# Side-chain replacements in a minibinder directed at SirA

The target was the sporulation inhibitor of replication protein SirA.

Target sequence: MKTYELYLIQEDIAKAYFGREYLFFDLFARFSESGSLSEKKVLYKQMMYITMPLQVMKIHHRLEQALRVLGKYERTHHTHRLYTGAEYGEIMVKSQYIRMNTSGNVSMETTFFEVLRKCELTFLAMDYENKKYGWLNPLKQVRTYV

Starting binder sequence: PPPVIIIPTGDNIYTAYTPDGRYVRVRVEIDGDDVTVTVLEVDDDDDDDFIASAIFFLLAFLLRRR

Predicted complex (target, then binder):
């Protein structure tokens, strides 16, 4: 079972910190693991500062539309579940972040990522267990000229 | 201007980053109304305006309620 968490980063911040995404990962990972209430408050304020609330109705609709034709599809409140042969995936959409769990098949991961990357430009996906992270949208940098 | 990112990196220790990769690491101790800032490390110590701006933003961010 593989878990990703995704946040939508404000476009101006995503552009400004392109190439330094380790700072975003460090921030989110520290929030996830901190036992200190005072530390969590600072981390939370930073996370709210750099992320955007999700357009949850749009994302839910796009997921339902895309997933219901691919296999056995169920939705329970915030969570979409898809069963295709021996593969399983679930994706939970909350107001500020997305969590997805897959049975370790790259095909299921790719399916979820393709839906999400067409919804918004600056989703950052994080795999805390394997210390991996990356943008869902284009691999090359968008240049900003001033 | 691009925003400053603040990461708690120790007990009362914070690192403030700017998009160009520069940073200031400080210890901030709050005792009632008294705030003491000790500069622990600076990436670009020739730029006093950078240091002052980073510390000012960090303190404003730490001390605001939301």
């Amino acid at each position: 079972m593989k878990t990703y968490e995704l946040y939508l980063i404000q476009e101006d911040i995503a552009k400004a910190y392109f190439g330094r995404e380790y700072l975003f990962f460090d921030l989110f990972a520290r929030f996830s693991e901190s036992g200190s209430l005072s530390e969590k408050k600072v981390l939370y304020k930073q996370m709210m500062y750099i992320t955007m609330p999700l357009q949850v109705m749009k994302i839910h609709h796009r997921l339902e539309q895309a997933l219901r034709v691919l296999g056995k599809y169920e939705r329970t409140h915030h969570t979409h579940r898809l069963y295709t042969g021996a593969e399983y995936g679930e994706i939970m959409v909350k107001s500020q972040y997305i969590r997805m769990n897959t049975s370790g098949n790259v095909s299921m991961e790719t399916t979820f990522f393709e839906v999400l990357r067409k919804c918004e430009l600056t989703f950052l996906a994080m795999d805390y267990e394997n210390k991996k992270y990356g943008w869902l949208n284009p691999l090359k940098q968008v240049r900003t000229y001033v | 201007p691009p925003p400053v990112i603040i990461i708690p990196t120790g007990d009362n220790i914070y690192t403030a980053y700017t998009p160009d990769g520069r940073y200031v690491r400080v210890r901030v101790e709050i005792d009632g109304d008294d705030v003491t800032v000790t500069v622990l490390e600076v990436d670009d110590d020739d730029d006093d305006d950078f240091i002052a701006s980073a510390i000012f933003f960090l303190l404003a961010f730490l001390l605001r309620r939301r």

All structures, and all judgements of whether binding rose, fell or held steady, were computed rather than measured.

(1) The first mutant combined V4P in the binder's N-terminal loop, Y14W in strand 2 and V35A in strand 4. The starting design had no reliable docked position, so the old residues had no assignable contacts. Model output indicated improved binding, and the mutant became the working design. P4 made a backbone hydrogen bond to target Y49, W14 lay against target E39 and V42, and A35 made no lasting contact. A stiffer loop and a broader aromatic ring may have helped, but their contributions could not be separated.

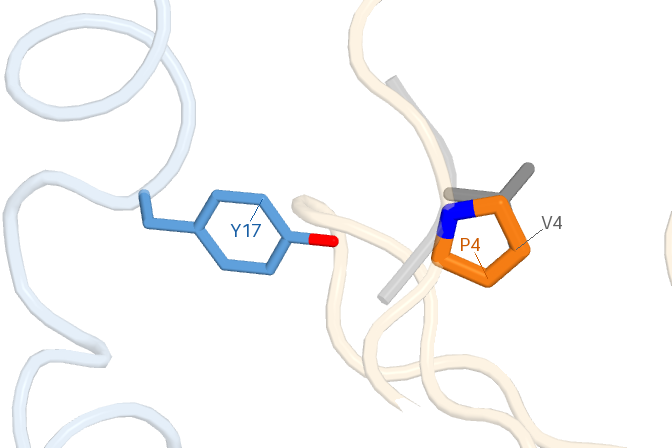
V4P near target Y17, with the old side chain in gray, the new one in orange and target residues in blue. Only one of the repeated predictions is pictured each time, with dashes for its possible hydrogen bonds; a bond that most other predictions lack is treated as absent in the text.

(2) P2F, I7Q and G21W were introduced together. P2, in the N-terminal loop, had rested on target A16; I7, in strand 1, had met target D26; and G21, in strand 3, had grazed target R20. Benchmarked against the working design, the mutant ranked far lower for predicted binding and could not be docked reliably. Added bulk at positions 2 and 21, or a polar amide at 7, could have been responsible.

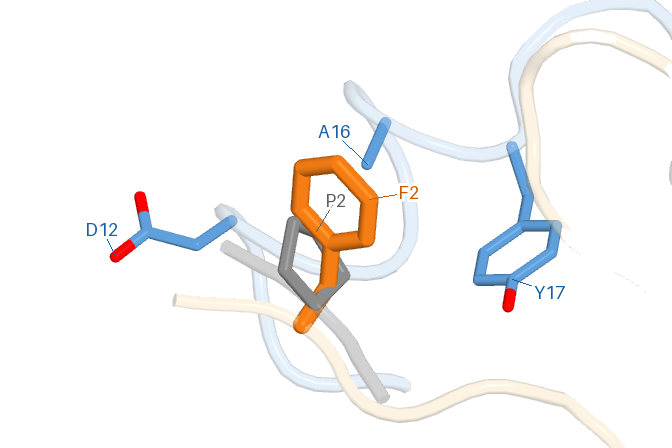
P2F with target D12, A16 and Y17.

(3) The next replacements were P3L, G21D and, in the binder's helix, L62F. P3 had contacted target Y49 and hydrogen-bonded through the backbone to target Y17, while G21 had skimmed target R20 and L62 had leaned on target V42. The changes rendered the binder much less potent in the prediction. No dependable complex emerged to show why, although losing proline and glycine may have altered local backbone geometry.

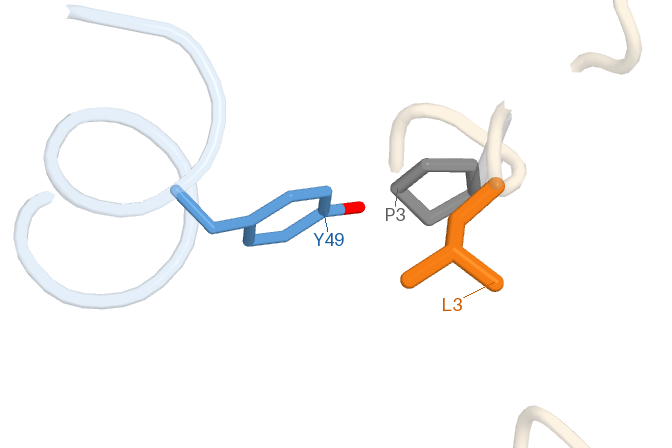
P3L beside target Y49.

(4) I7L was paired with R64D in the C-terminal loop. I7 had lain against target D26, and R64 had formed a backbone hydrogen bond with target K45. The model reported improved binding, and both replacements entered the working design. L7 reached target L27 as well as D26, and D64 pressed against K45 and formed a salt bridge with it. Leucine's more distant branch point probably suited this hydrophobic patch, while aspartate turned a like-charged pairing into an attractive one; either may have driven the gain.

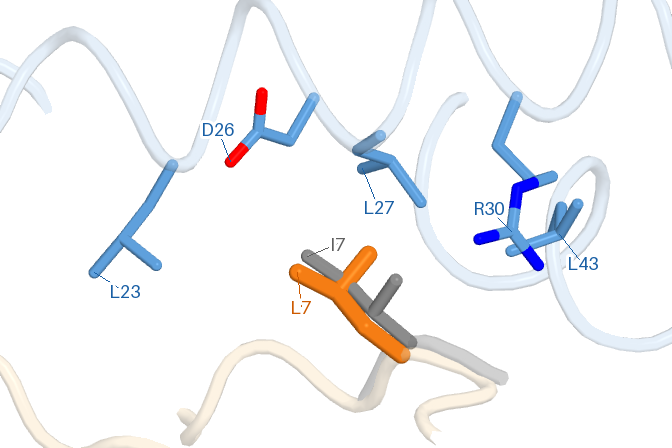
I7L among target L23, D26, L27, R30 and L43.

(5) This mutant carried P4Y and P8N. P4 now only brushed target Y17 and Q46, whereas P8, in strand 1, sat against target R30 and E39 with a backbone hydrogen bond to R30. Relative to the working design, predicted binding ranked far lower, and the binder had no credible placement. Removing two prolines may have loosened the segment that ran along the target.

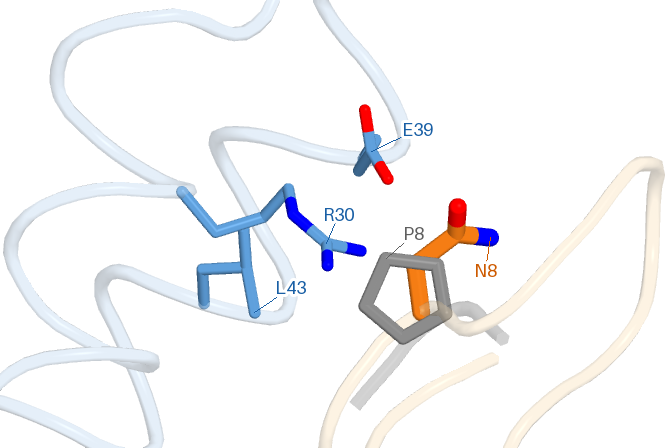
P8N with target R30, E39 and L43.

(6) W14Y was combined with F61L in the helix. W14 had covered target E39 and V42, and F61 had rested on target K45 and Q46. The binder was predicted to be about as potent as before, and the working design was retained. Y14 kept only V42. L61 contacted target V42, K45 and Q46, with a backbone hydrogen bond to K45, and binder P8 gained target L43. Smaller residues that preserved hydrophobic contact thus appeared acceptable here.

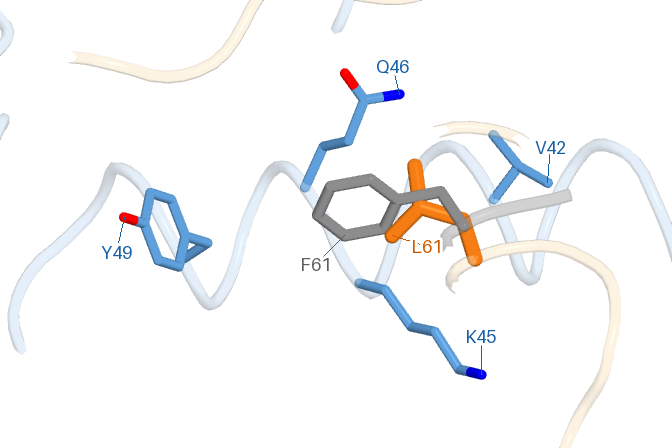
F61L with target V42, K45, Q46 and Y49.

(7) T9E in strand 1 accompanied T18A in strand 2. T9 had lacked a persistent target contact, and T18 had only grazed target Y17. Model output showed improved binding, making this the working design. E9 lightly touched target R30, A18 brushed target Y17 and L23, and binder F61 gained target V42. Glutamate may have complemented the arginine's charge, and alanine may have eased the approach, but such faint contacts did not fully explain the result.

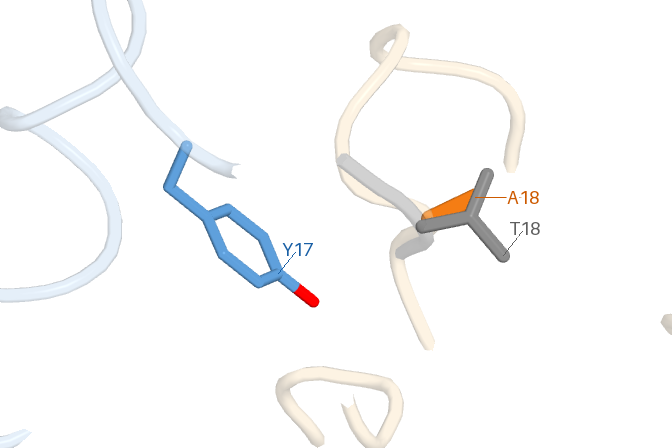
T18A beside target Y17.

(8) L7Y and L62V followed. L7 had nestled against target D26, L27 and R30; L62 had contacted target V42 and made a backbone hydrogen bond to target K41. The mutant ranked below the working design for predicted binding. Y7 kept leucine's partners and added target L23, including a hydrogen bond to its backbone, but V62 scarcely reached V42. Binder I6 lost its packing against target Q46, and binder W14 lost target E39. The larger ring may have shifted the binder, or the shorter valine may have weakened the helix contact.

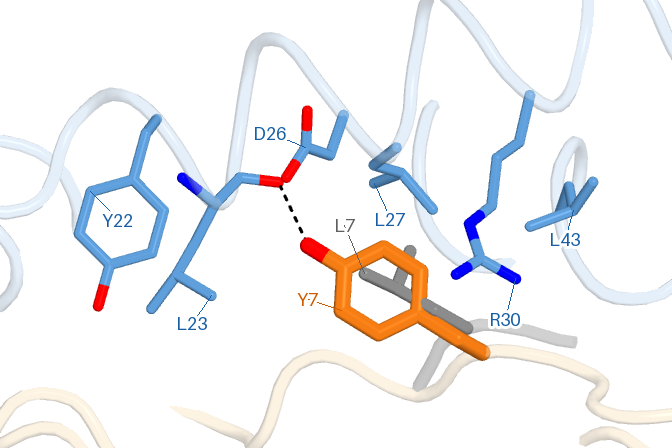
L7Y among target Y22, L23, D26, L27, R30 and L43.

(9) L7Q was tested with P19E, in the loop after strand 2. L7 had adjoined target D26, L27 and R30, while P19 had lain on target A16 and Y17 with a backbone hydrogen bond to target R20. The pair rendered the binder far less potent in the model, with no reliable docking. This repeated the result of the earlier mutant containing Q7, suggesting that a polar amide was ill suited beside target L27, although glutamine was never tested alone.

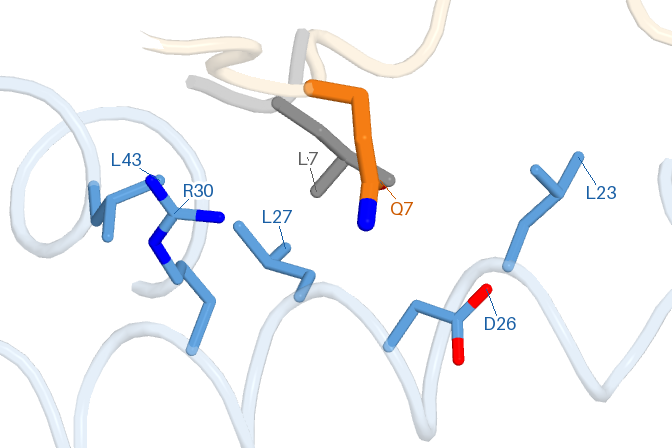
L7Q among target L23, D26, L27, R30 and L43.

(10) This mutant contained P3A, E9D and A18M. P3 had contacted target I13 and Y49 and hydrogen-bonded to target Y17; E9 had skimmed target R30, and A18 target Y17 and L23. The model indicated severely impaired binding. A3 lost I13, D9 still grazed R30, and M18 added only a faint touch on target R20. The backbone hydrogen bond between binder Y17 and target Y17 disappeared, as did the contact of binder F61 with target V42. Methionine may have crowded the strand away, or alanine may have filled the proline's site poorly.

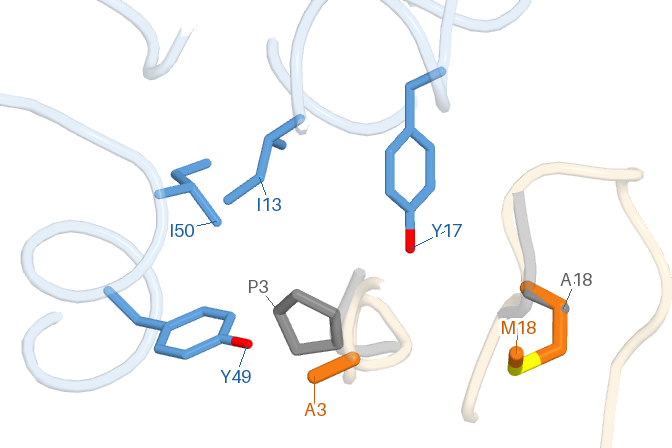
P3A and A18M with target I13, Y17, Y49 and I50.

(11) P8R, P19M and D64W were made together. P8 had engaged target R30, E39 and L43, P19 had engaged target A16, Y17 and R20, and D64 had held the salt bridge to target K45. Against the working design, the mutant ranked far lower for predicted binding and found no convincing position. Plausible causes included the loss of both prolines, a positive charge beside R30 and removal of the acid facing K45.

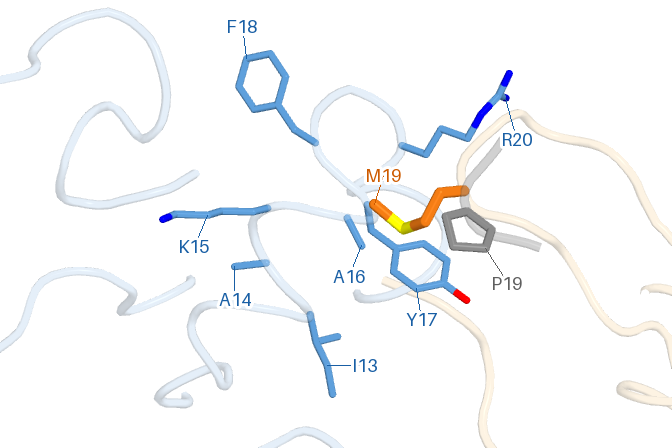
P19M, laid onto the earlier design's pose, with target I13, A14, K15, A16, Y17, F18 and R20.

(12) W14Y returned, this time with F57N in the helix. W14 had spanned target E39 and V42, whereas F57 had just reached target Y49. Predicted potency was essentially unchanged, and the working design stood. Y14 again contacted only V42, N57 made no sustained contact, and binder L58 gained V42. Position 57 appeared peripheral, and either aromatic residue seemed adequate at 14.

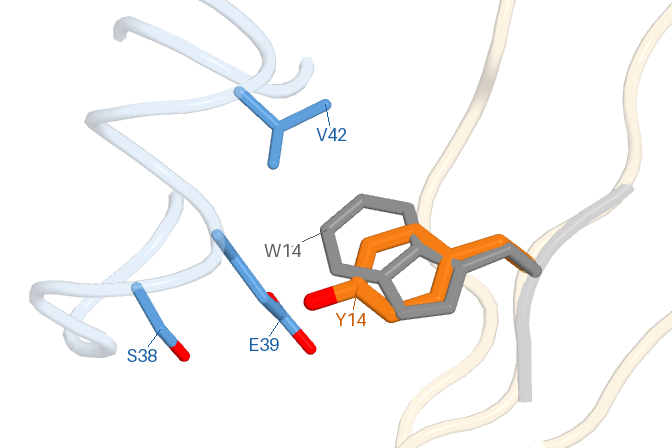
W14Y with target S38, E39 and V42.

(13) P19E was next paired with L62W. P19 had contacted target A16, Y17 and R20, and L62 target K41 and V42. Model output pointed to greatly impaired binding. E19 preserved the proline's contacts, but neighbouring binder D20 lost its backbone hydrogen bond to R20. W62 lay on target S38 and V42 without the hydrogen bond to K41. Although binder P2 gained target Y17 and binder F61 gained target Y49, a looser loop or a displaced helix may have outweighed these additions.

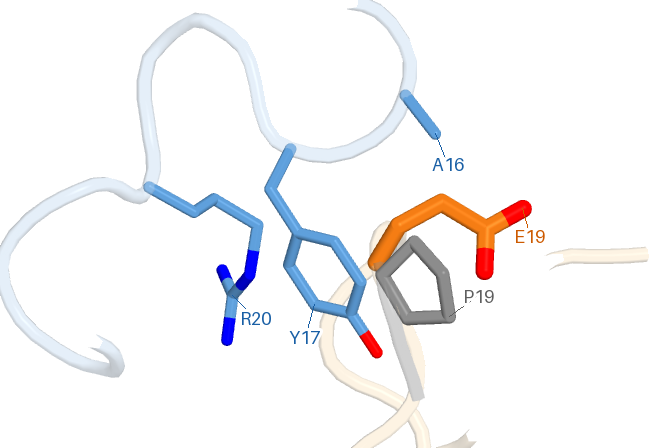
P19E with target A16, Y17 and R20.

(14) I6V in strand 1 was combined with A18P. I6 had both packed against target Q46 and made a backbone hydrogen bond to it; A18 had brushed target Y17 and L23. The mutant ranked far below the working design for predicted binding. V6 kept only the hydrogen bond, and P18 took over the backbone bond to target R20 from binder P19. Target I13 met binder P2 instead of P3, and binder W14 lost target E39. Valine was perhaps too short, or proline may have distorted the strand.

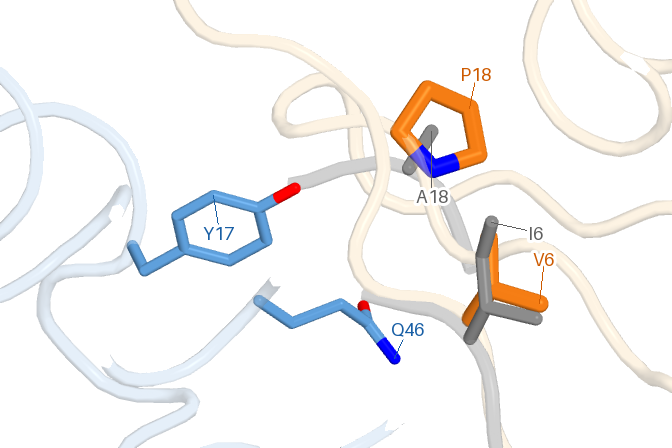
I6V and A18P with target Y17 and Q46.

(15) P4I and L7M were introduced where P4 had lightly touched target Y17 and Q46, and L7 had fitted against target D26, L27 and R30. They rendered the binder much less potent by prediction, leaving no trustworthy complex. Both mutants that removed P4 had lost reliable docking, consistent with a role in shaping the backbone, although flexible methionine may also have fitted less well than leucine.

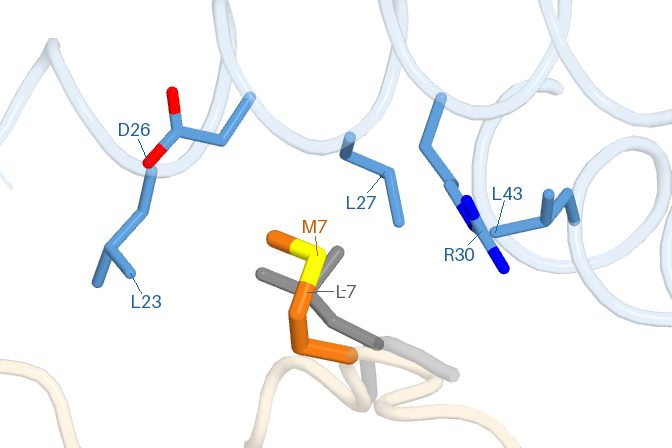
L7M among target L23, D26, L27, R30 and L43.

(16) P8W was paired with F61Q. P8 had contacted target R30, E39 and L43, and F61 had covered target V42, K45 and Q46. The model indicated strongly impaired binding. W8 retained the backbone hydrogen bond to R30 but packed only against E39, Q61 merely grazed V42 and K45, and binder P3 lost target I13. Tryptophan may have been too large for the proline's niche, while glutamine probably lacked the hydrophobic surface that phenylalanine and leucine had supplied.

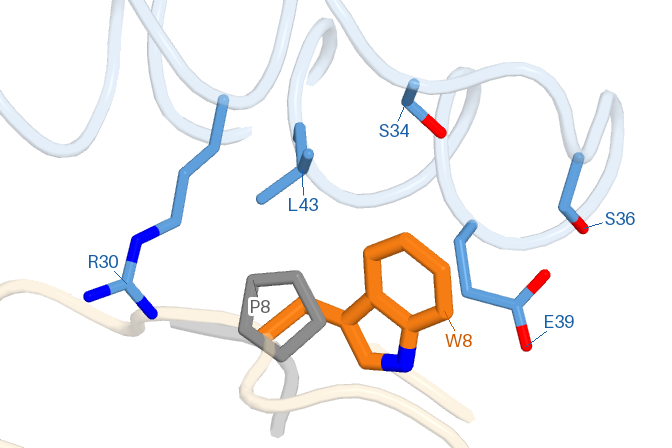
P8W with target R30, S34, S36, E39 and L43.

The best design was mutant 7, which carried V4P, I7L, T9E, Y14W, T18A, V35A and R64D. It ranked far above the start for predicted binding, and its interface was modelled with confidence.

Final binder sequence: PPPPIILPEGDNIWTAYAPDGRYVRVRVEIDGDDATVTVLEVDDDDDDDFIASAIFFLLAFLLDRR

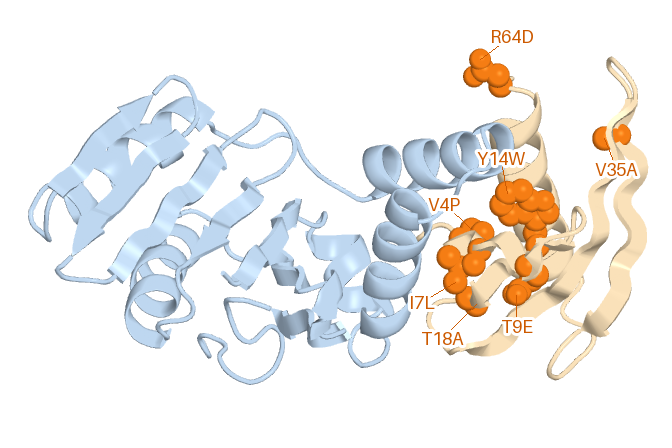
The final complex, with the target in pale blue, the binder in pale orange and side chains that differ from the start as orange spheres.

Overall, the predictions favored a proline-rich, hydrophobic segment at binder positions 2–8, held by backbone hydrogen bonds to target Y17, R30 and Q46. Within it, P3 met target I13 and Y49, I5 met Y17, L23 and F24, I6 met Q46, L7 met D26, L27 and R30, and P8 met R30, E39 and L43. Binder Y17, P19 and D20 added backbone bonds to target Y17 and R20, with small alanine preferred at position 18. Around target V42, the models favored tryptophan or tyrosine at binder position 14, phenylalanine or leucine at 61 and leucine at 62, together with an acid at 64 facing target K45. They disfavored mutants that removed the prolines at 2, 3, 4, 8 or 19, placed glutamine at 7 or 61, shortened I6 or resized L62. Because every mutant carried several replacements, these preferences remained inferences from combinations.